The target is a GNAT-family N-acetylglutamate synthase from Butyrivibrio, possibly a single domain of it: MDIREADITDILEILRLIEASYTPYRDLIKDIDIPEYSYEEIHELLAESQSDIWIAVEKGKIVGMAAGTEFGPCSYHLKMMFVIGESQHRGVGSALLESFEKRGIERHYSLLTANYLDWAKWSGLFYKKHGYREYVAEDEKTCPDIKKQAEFLRKIGKLNNGDKHLIWKMKS

The starting binder is a nanobody, numbered sequentially along its chain: QVQLVESGGGLVQVGGSLRLSCVVSGSLFKEYIAGWYRQAPGKRREMVADIIGSGRADYAGSVKGRFTISRDNAKKTSYLQMNNVKPEDTGVYYCRLEYYLDYWGQGTQVTVSS

Structure prediction before any mutation:
Amino acid sequence: MDIREADITDILEILRLIEASYTPYRDLIKDIDIPEYSYEEIHELLAESQSDIWIAVEKGKIVGMAAGTEFGPCSYHLKMMFVIGESQHRGVGSALLESFEKRGIERHYSLLTANYLDWAKWSGLFYKKHGYREYVAEDEKTCPDIKKQAEFLRKIGKLNNGDKHLIWKMKS
Amino acid sequence: QVQLVESGGGLVQVGGSLRLSCVVSGSLFKEYIAGWYRQAPGKRREMVADIIGSGRADYAGSVKGRFTISRDNAKKTSYLQMNNVKPEDTGVYYCRLEYYLDYWGQGTQVTVSS
Repeated sequence: MDIREADITDILEILRLIEASYTPYRDLIKDIDIPEYSYEEIHELLAESQSDIWIAVEKGKIVGMAAGTEFGPCSYHLKMMFVIGESQHRGVGSALLESFEKRGIERHYSLLTANYLDWAKWSGLFYKKHGYREYVAEDEKTCPDIKKQAEFLRKIGKLNNGDKHLIWKMKS
Repeated sequence: QVQLVESGGGLVQVGGSLRLSCVVSGSLFKEYIAGWYRQAPGKRREMVADIIGSGRADYAGSVKGRFTISRDNAKKTSYLQMNNVKPEDTGVYYCRLEYYLDYWGQGTQVTVSS
């Protein structure tokens, strides 16, 4: 397994990876909200100066990806994480998360943030194993970016009431 | 780089209609709340309407029932349909994208005349 930054030649395979990562769950989760991305949208993400995309490659195939973004003055946010089902047991997700976390540390952010969907219980356990904890209102005092993220999720009805969990980890 | 371009502003009679458009480039548009704000002379910029990616809209009380916000995620465009306009609707209208970063358009003037 090899982790590297994505480039424009990877876009079509990234799109196939995202689609494939949901295949095992389509019949198991009622009303699953599968993200749909166009080629142009991934191309735009690659062009964003504040965003970084990593891919995990095994035997010439992309088996996982992660995207991080410089969110604000104190946080680096994990915007996307996709791994094909069988590759999750081979440490692909952990390796991608390590790349994301190293970048946040290199850029001196005090917090690493992410979201996970409530139905994806394995995502919650995965992040907890890596030291992430659930948001509580007091956390808004440590970093204004946490407040902004929580306010957005409340506005769209998703924080604790609408299937998304806001999580964070202090660097150190 | 993200750009927001408003169009459709201008002069409209009291009781008339006007449609504003905001075309967005350089972002994952569907991930953002798209909004319209306005600023009347001598007043603070205020929210008019916003709409989340899935289509749920919220309105300022002064425009509820008269204005409709909508979005086309494929075209990266938000729309503000202004019906039954009143003199107090006069101002510069700005489109906004918010979530990860806040982006603002340059504004388009709407003038309601008697």

All structures and effects on binding described here are computer predictions, not measurements.

What does tyrosine in place of the binder's Leu101 do? It is predicted to strengthen binding, and this candidate becomes the reference. The CDR3 leucine only grazes the target's Gln50, Phe71 and Lys148, whereas tyrosine rests against Pro73 in a target loop. Aromatic rings pair well with proline, which may explain the gain.

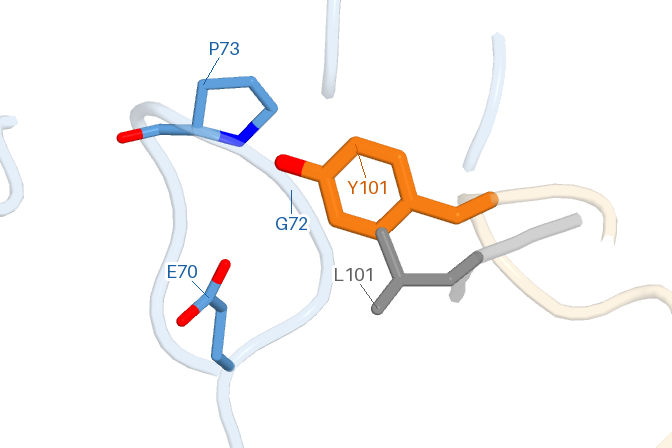
Tyrosine (orange) in place of Leu101 (gray, overlaid on the new pose), with the target's Glu70, Gly72 and Pro73 (blue). In every panel, a dashed line is a polar contact in that particular model; the text counts only contacts that most of the models share.

How does the binder fare with tyrosine in place of Leu28 and glutamine in place of Tyr100? It comes out behind in the prediction. In the reference, CDR1's Leu28 lies against the target's Glu41 and Leu45, while CDR3's Tyr100 covers Phe71, Gly72, Pro73, Asp145 and Lys148. The candidate has no reliable modelled position, so its contacts cannot show which mutation matters.

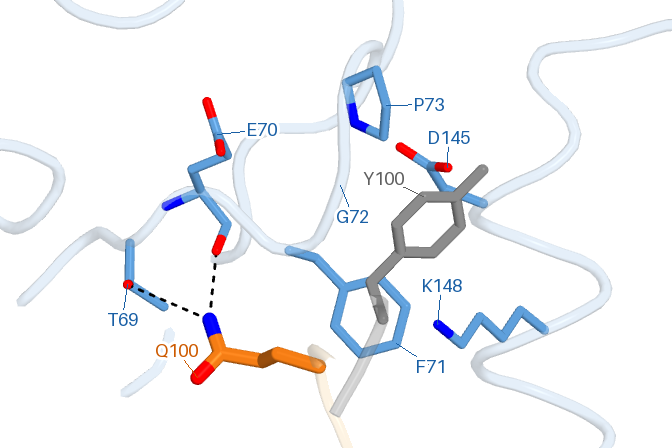
Glutamine in place of Tyr100, with the target's Thr69 to Pro73, Asp145 and Lys148.

What about threonine in place of Ser27, valine in place of Ile33 and serine in place of Tyr99? Together they are predicted to be helpful, and all are kept. Where serine hardly reached the target, CDR1's Thr27 hydrogen-bonds to Glu48 and, through its backbone, to Glu44. The binder's Glu31 also settles against the target's Lys79. These gains may outweigh the losses, as Val33 gives up the target's Phe152 and Ile156 and Ser99 gives up Phe71.

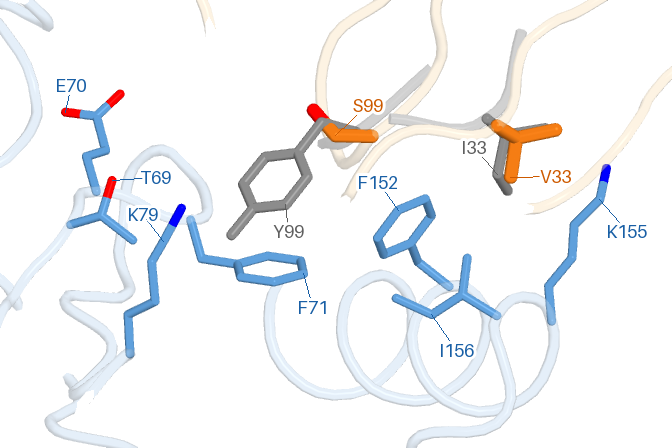
Valine in place of Ile33 and serine in place of Tyr99, with target residues including Phe71, Phe152, Lys155 and Ile156.

What follows from isoleucine in place of Val33, valine in place of Ile52 and asparagine in place of Glu98? The candidate comes out ahead in the prediction and is the new reference. Ile33 regains Phe152 and Ile156 on a target helix, and CDR2's Val52 keeps isoleucine's contacts with Lys155 and Ile156. Asn98 forfeits a salt bridge to Lys155, but the binder's Asp58 forms one, although its Arg56 now sits near that like charge. Better coverage of the hydrophobic patch is a plausible reason.

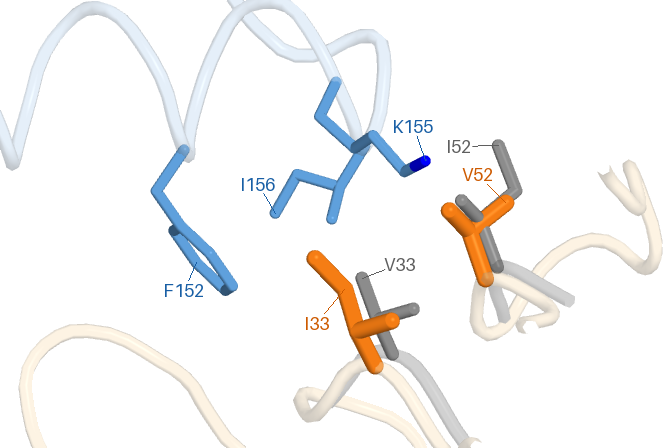
Isoleucine in place of Val33 and valine in place of Ile52, with the target's Phe152, Lys155 and Ile156.

What happens with arginine in place of Lys30, aspartate in place of Glu31 and threonine in place of Tyr101? The set is predicted to weaken binding and is dropped. Arg30 reproduces lysine's contacts, and the shorter Asp31 keeps the salt bridge to the target's Lys79 but no longer packs against it. Thr101 loses tyrosine's hydrogen bond to the target's Glu70 and its hold on Gly72 and Pro73, while neighbouring Tyr100 loses a backbone bond to Lys148. The loosened CDR3 is the likeliest cause.

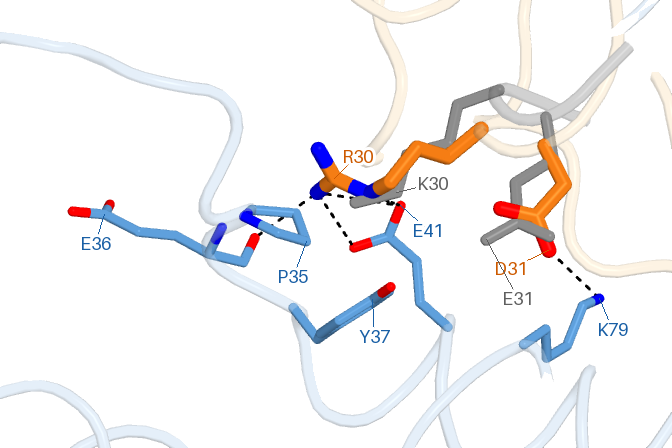
Arginine in place of Lys30 and aspartate in place of Glu31, with the target's Pro35, Glu36, Tyr37, Glu41 and Lys79.

Suppose the binder has serine in place of Thr27, phenylalanine in place of Tyr100 and glycine in place of Tyr101? It falls far behind in the prediction, with no dependable binding position. The mutations remove groups that hydrogen-bond to the target's Glu48, Asp145 or Glu70, or alter their shape, and glycine leaves no side chain to cover Pro73.

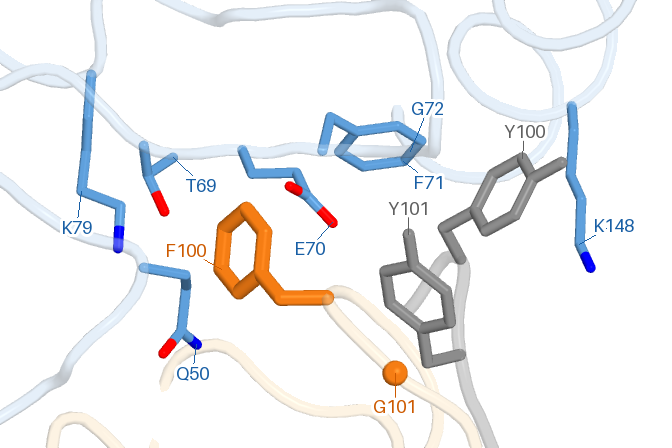
Phenylalanine in place of Tyr100 and glycine in place of Tyr101, overlaid on the reference pose, with target residues including Glu70, Phe71 and Lys148.

And serine in place of Thr27 and phenylalanine in place of Tyr100, with arginine in place of Tyr101? This is predicted to be harmful, so the reference stands. Ser27 loses the bond to the target's Glu48, and Phe100 retains only Phe71. Arg101 forms a salt bridge with the target's Glu70. Since the preceding candidate differs only at position 101 and fares worse, arginine appears to suit this site better than glycine.

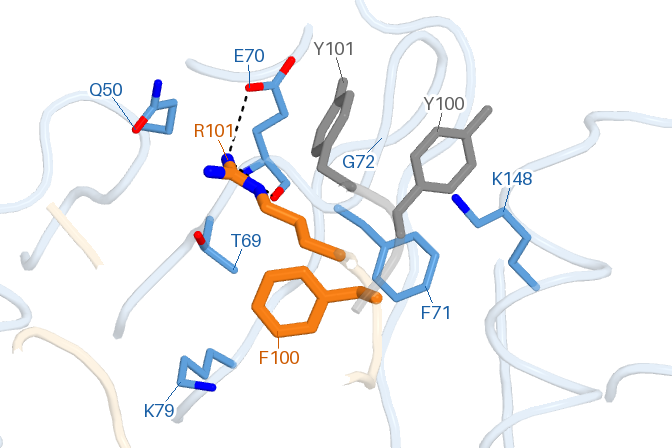
Phenylalanine in place of Tyr100 and arginine in place of Tyr101, with target residues including Glu70, Phe71 and Lys148.

What is the effect of arginine in place of Lys30 and glutamine in place of Ser99? The pair is predicted to strengthen binding and is carried forward. Like lysine, Arg30 bonds to the backbone of the target's Glu36, lies against Tyr37 and forms a salt bridge with Glu41. Gln99 reaches the target's Phe71 as well as Phe152, and the binder's Tyr32 gains a hydrogen bond to Gln50. Glutamine's extra length may help, though neither mutation is tested alone.

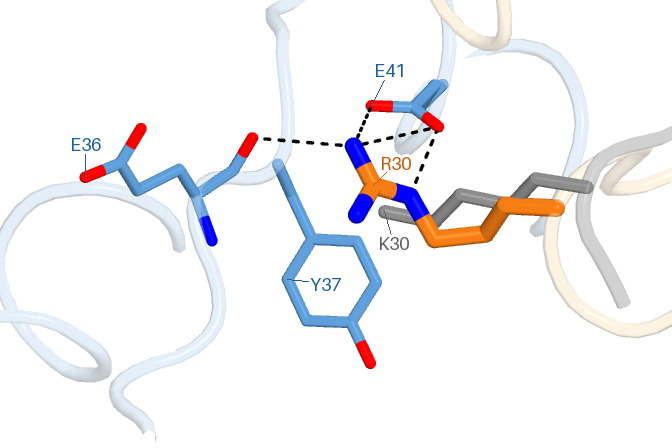
Arginine in place of Lys30, with the target's Glu36, Tyr37 and Glu41.

How do leucine in place of Val52, serine in place of Arg56 and leucine in place of Tyr100 fare? They are predicted to weaken binding greatly. CDR2 loosens around the target's Lys155: Leu52 no longer touches it, Ser56 loses arginine's bond to its backbone, and Asp58's salt bridge disappears. Leu100 picks up the target's Gln149 but leaves Gly72 and Pro73, suggesting that it cannot stand in for a broad ring.

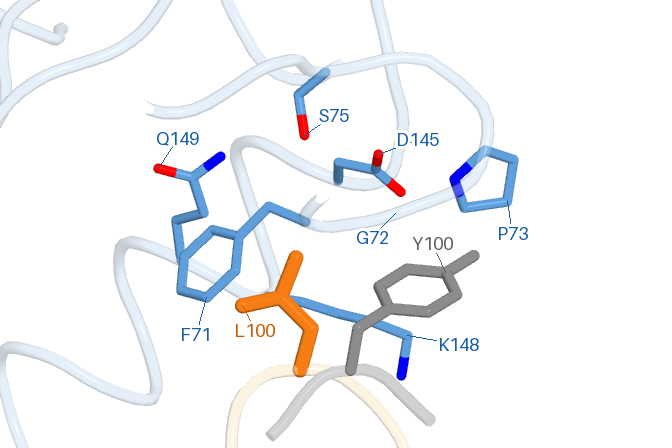
Leucine in place of Tyr100, with target residues including Phe71, Pro73, Asp145, Lys148 and Gln149.

What comes of isoleucine in place of Val52, glutamate in place of Asn98 and asparagine in place of Gln99? The prediction puts this candidate far behind. Glu98 restores its salt bridge to the target's Lys155, but the binder's Asp58 loses its own, so the acids seem to trade places rather than add up. Ile52 also slips off Lys155, and the shorter Asn99 misses the target's Phe71.

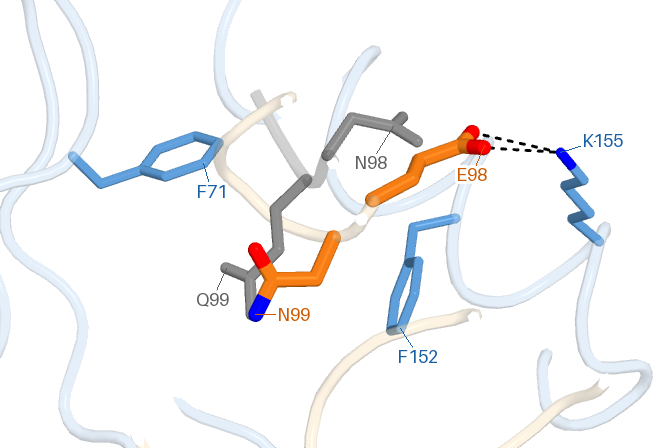
Asparagine in place of Gln99 and glutamate in place of Asn98, with the target's Phe71, Phe152 and Lys155.

What if CDR1 carries valine in place of Thr27, phenylalanine in place of Leu28 and glutamate in place of Tyr32? The combination is predicted to be very harmful. Valine has threonine's shape but no hydroxyl to bond with the target's Glu48. Glu32 loses the bond to Gln50, and the binder's Tyr100 shifts away from Gly72 and Pro73. Phe28 adds contact with the target's Tyr37 and Leu45, apparently without compensating.

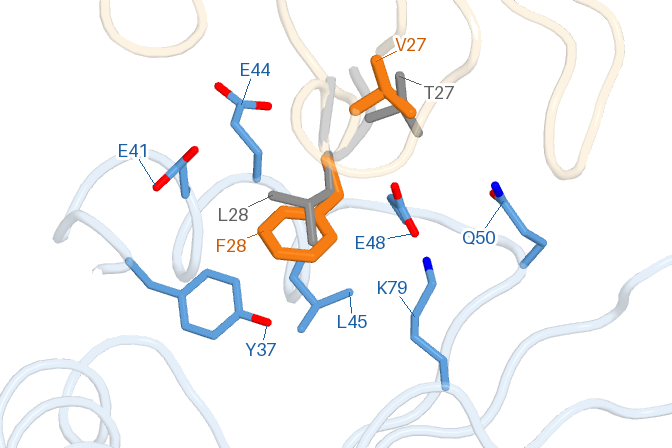
Phenylalanine in place of Leu28 and valine in place of Thr27, with target residues including Tyr37, Leu45 and Glu48.

How about phenylalanine in place of Leu28 with serine in place of Glu31? The candidate comes out behind in the prediction. Phe28 spreads onto the target's Tyr37, Leu45, Lys79 and Met80, but uncharged Ser31 gives up the salt bridge to Lys79, and the binder's Tyr32 loses Gln50. Wider packing may not make up for those polar links.

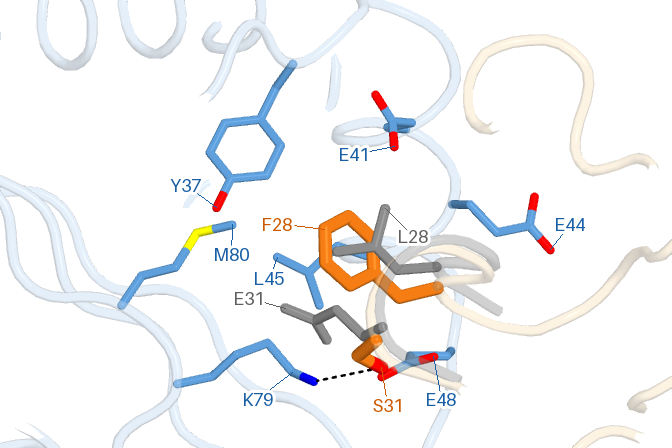
Phenylalanine in place of Leu28 and serine in place of Glu31, with target residues including Tyr37, Leu45, Lys79 and Met80.

What does histidine in place of Thr27 do alone? It is predicted to weaken binding. Histidine still hydrogen-bonds to the target's Glu48 but no longer packs against it. Elsewhere, the binder's Gly26, Tyr32 and Ile33 lose the target's Glu44, Gln50 and Ile156, respectively. The bulkier ring may nudge CDR1 out of position.

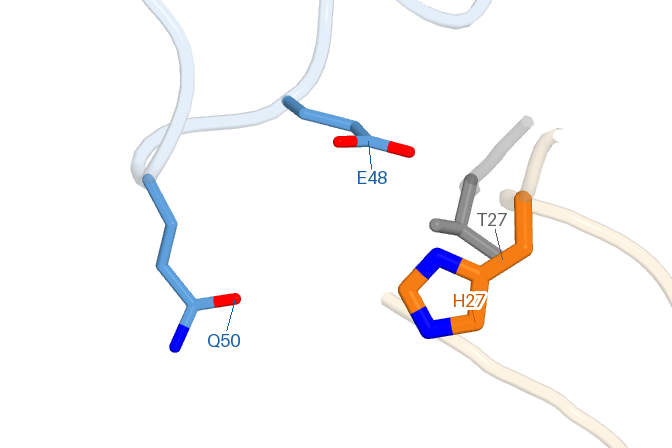
Histidine in place of Thr27, with the target's Glu48 and Gln50.

Where do tryptophan in place of Arg30, leucine in place of Gln99 and glutamine in place of Tyr100 leave the binder? It ends up far behind in the prediction and cannot be placed with confidence. Tryptophan has no charge to pair with the target's Glu41, and glutamine lacks the ring that covers Phe71 to Pro73. Those are plausible costs, but there are no modelled contacts to confirm them.

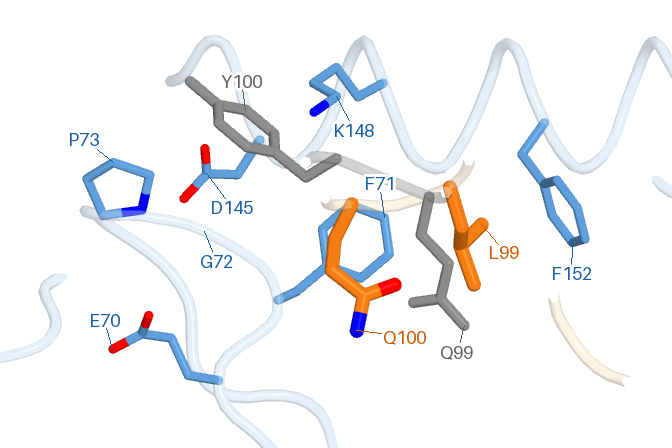
Glutamine in place of Tyr100 and leucine in place of Gln99, with target residues including Phe71, Pro73, Lys148 and Phe152.

What results from isoleucine in place of Leu28 and leucine in place of Asp50? A large weakening of binding is predicted. Ile28 gains the target's Tyr37 and Leu45 but loses its backbone bond to Glu48. In CDR2, Leu50 merely brushes the target's Lys155, where aspartate made a salt bridge. Removing a partner of that charge is probably costly, though the mutation is not isolated.

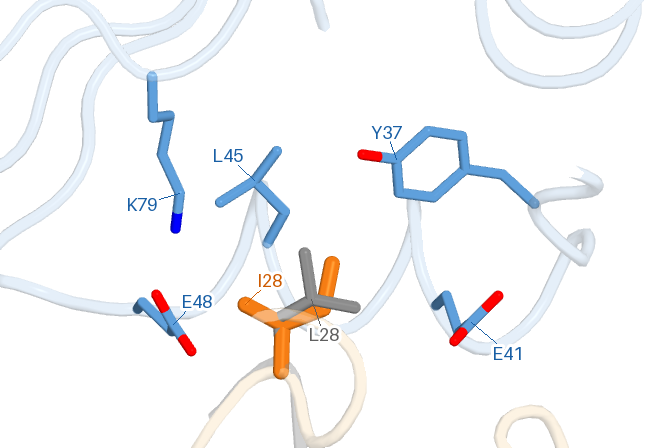
Isoleucine in place of Leu28, with the target's Tyr37, Glu41, Leu45, Glu48 and Lys79.

The best design carries Thr27, Arg30, Val52, Asn98, Gln99 and Tyr101. It comes out far ahead of the start in the prediction, with a confidently modelled interface: QVQLVESGGGLVQVGGSLRLSCVVSGTLFREYIAGWYRQAPGKRREMVADIVGSGRADYAGSVKGRFTISRDNAKKTSYLQMNNVKPEDTGVYYCRLNQYYDYWGQGTQVTVSS

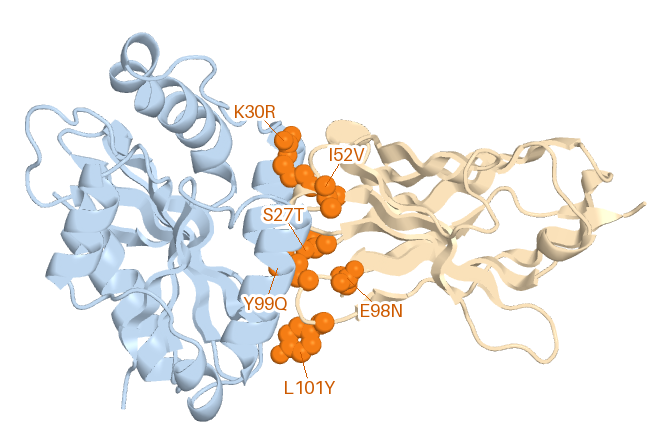
The final complex, with the target pale blue, the binder pale orange and side chains that differ from the start as orange spheres.

Along the target's acidic stretch, the predictions favor a small hydrogen-bonding threonine at binder position 27 for Glu48, leucine at 28, a positive residue at 30 for Glu41, and Lys76 from the framework for Glu44. The binder's Glu31 pairs with the target's Lys79, and its Tyr32 with Gln50.

Around the target's Phe152, Lys155 and Ile156, they favor compact hydrophobic side chains at binder positions 33 and 52, with Asp50 and Asp58 meeting the lysine's charge and Arg56 bonding to its backbone. In CDR3, they favor glutamine at 99 to span the target's Phe71 and Phe152, and tyrosines at 100 and 101 to cover Glu70 to Pro73.

They disfavor bulk at binder position 27 and, judging from combined mutations, replacing Leu28, Tyr100 or Tyr101, or removing the charges at 30, 31 and 50.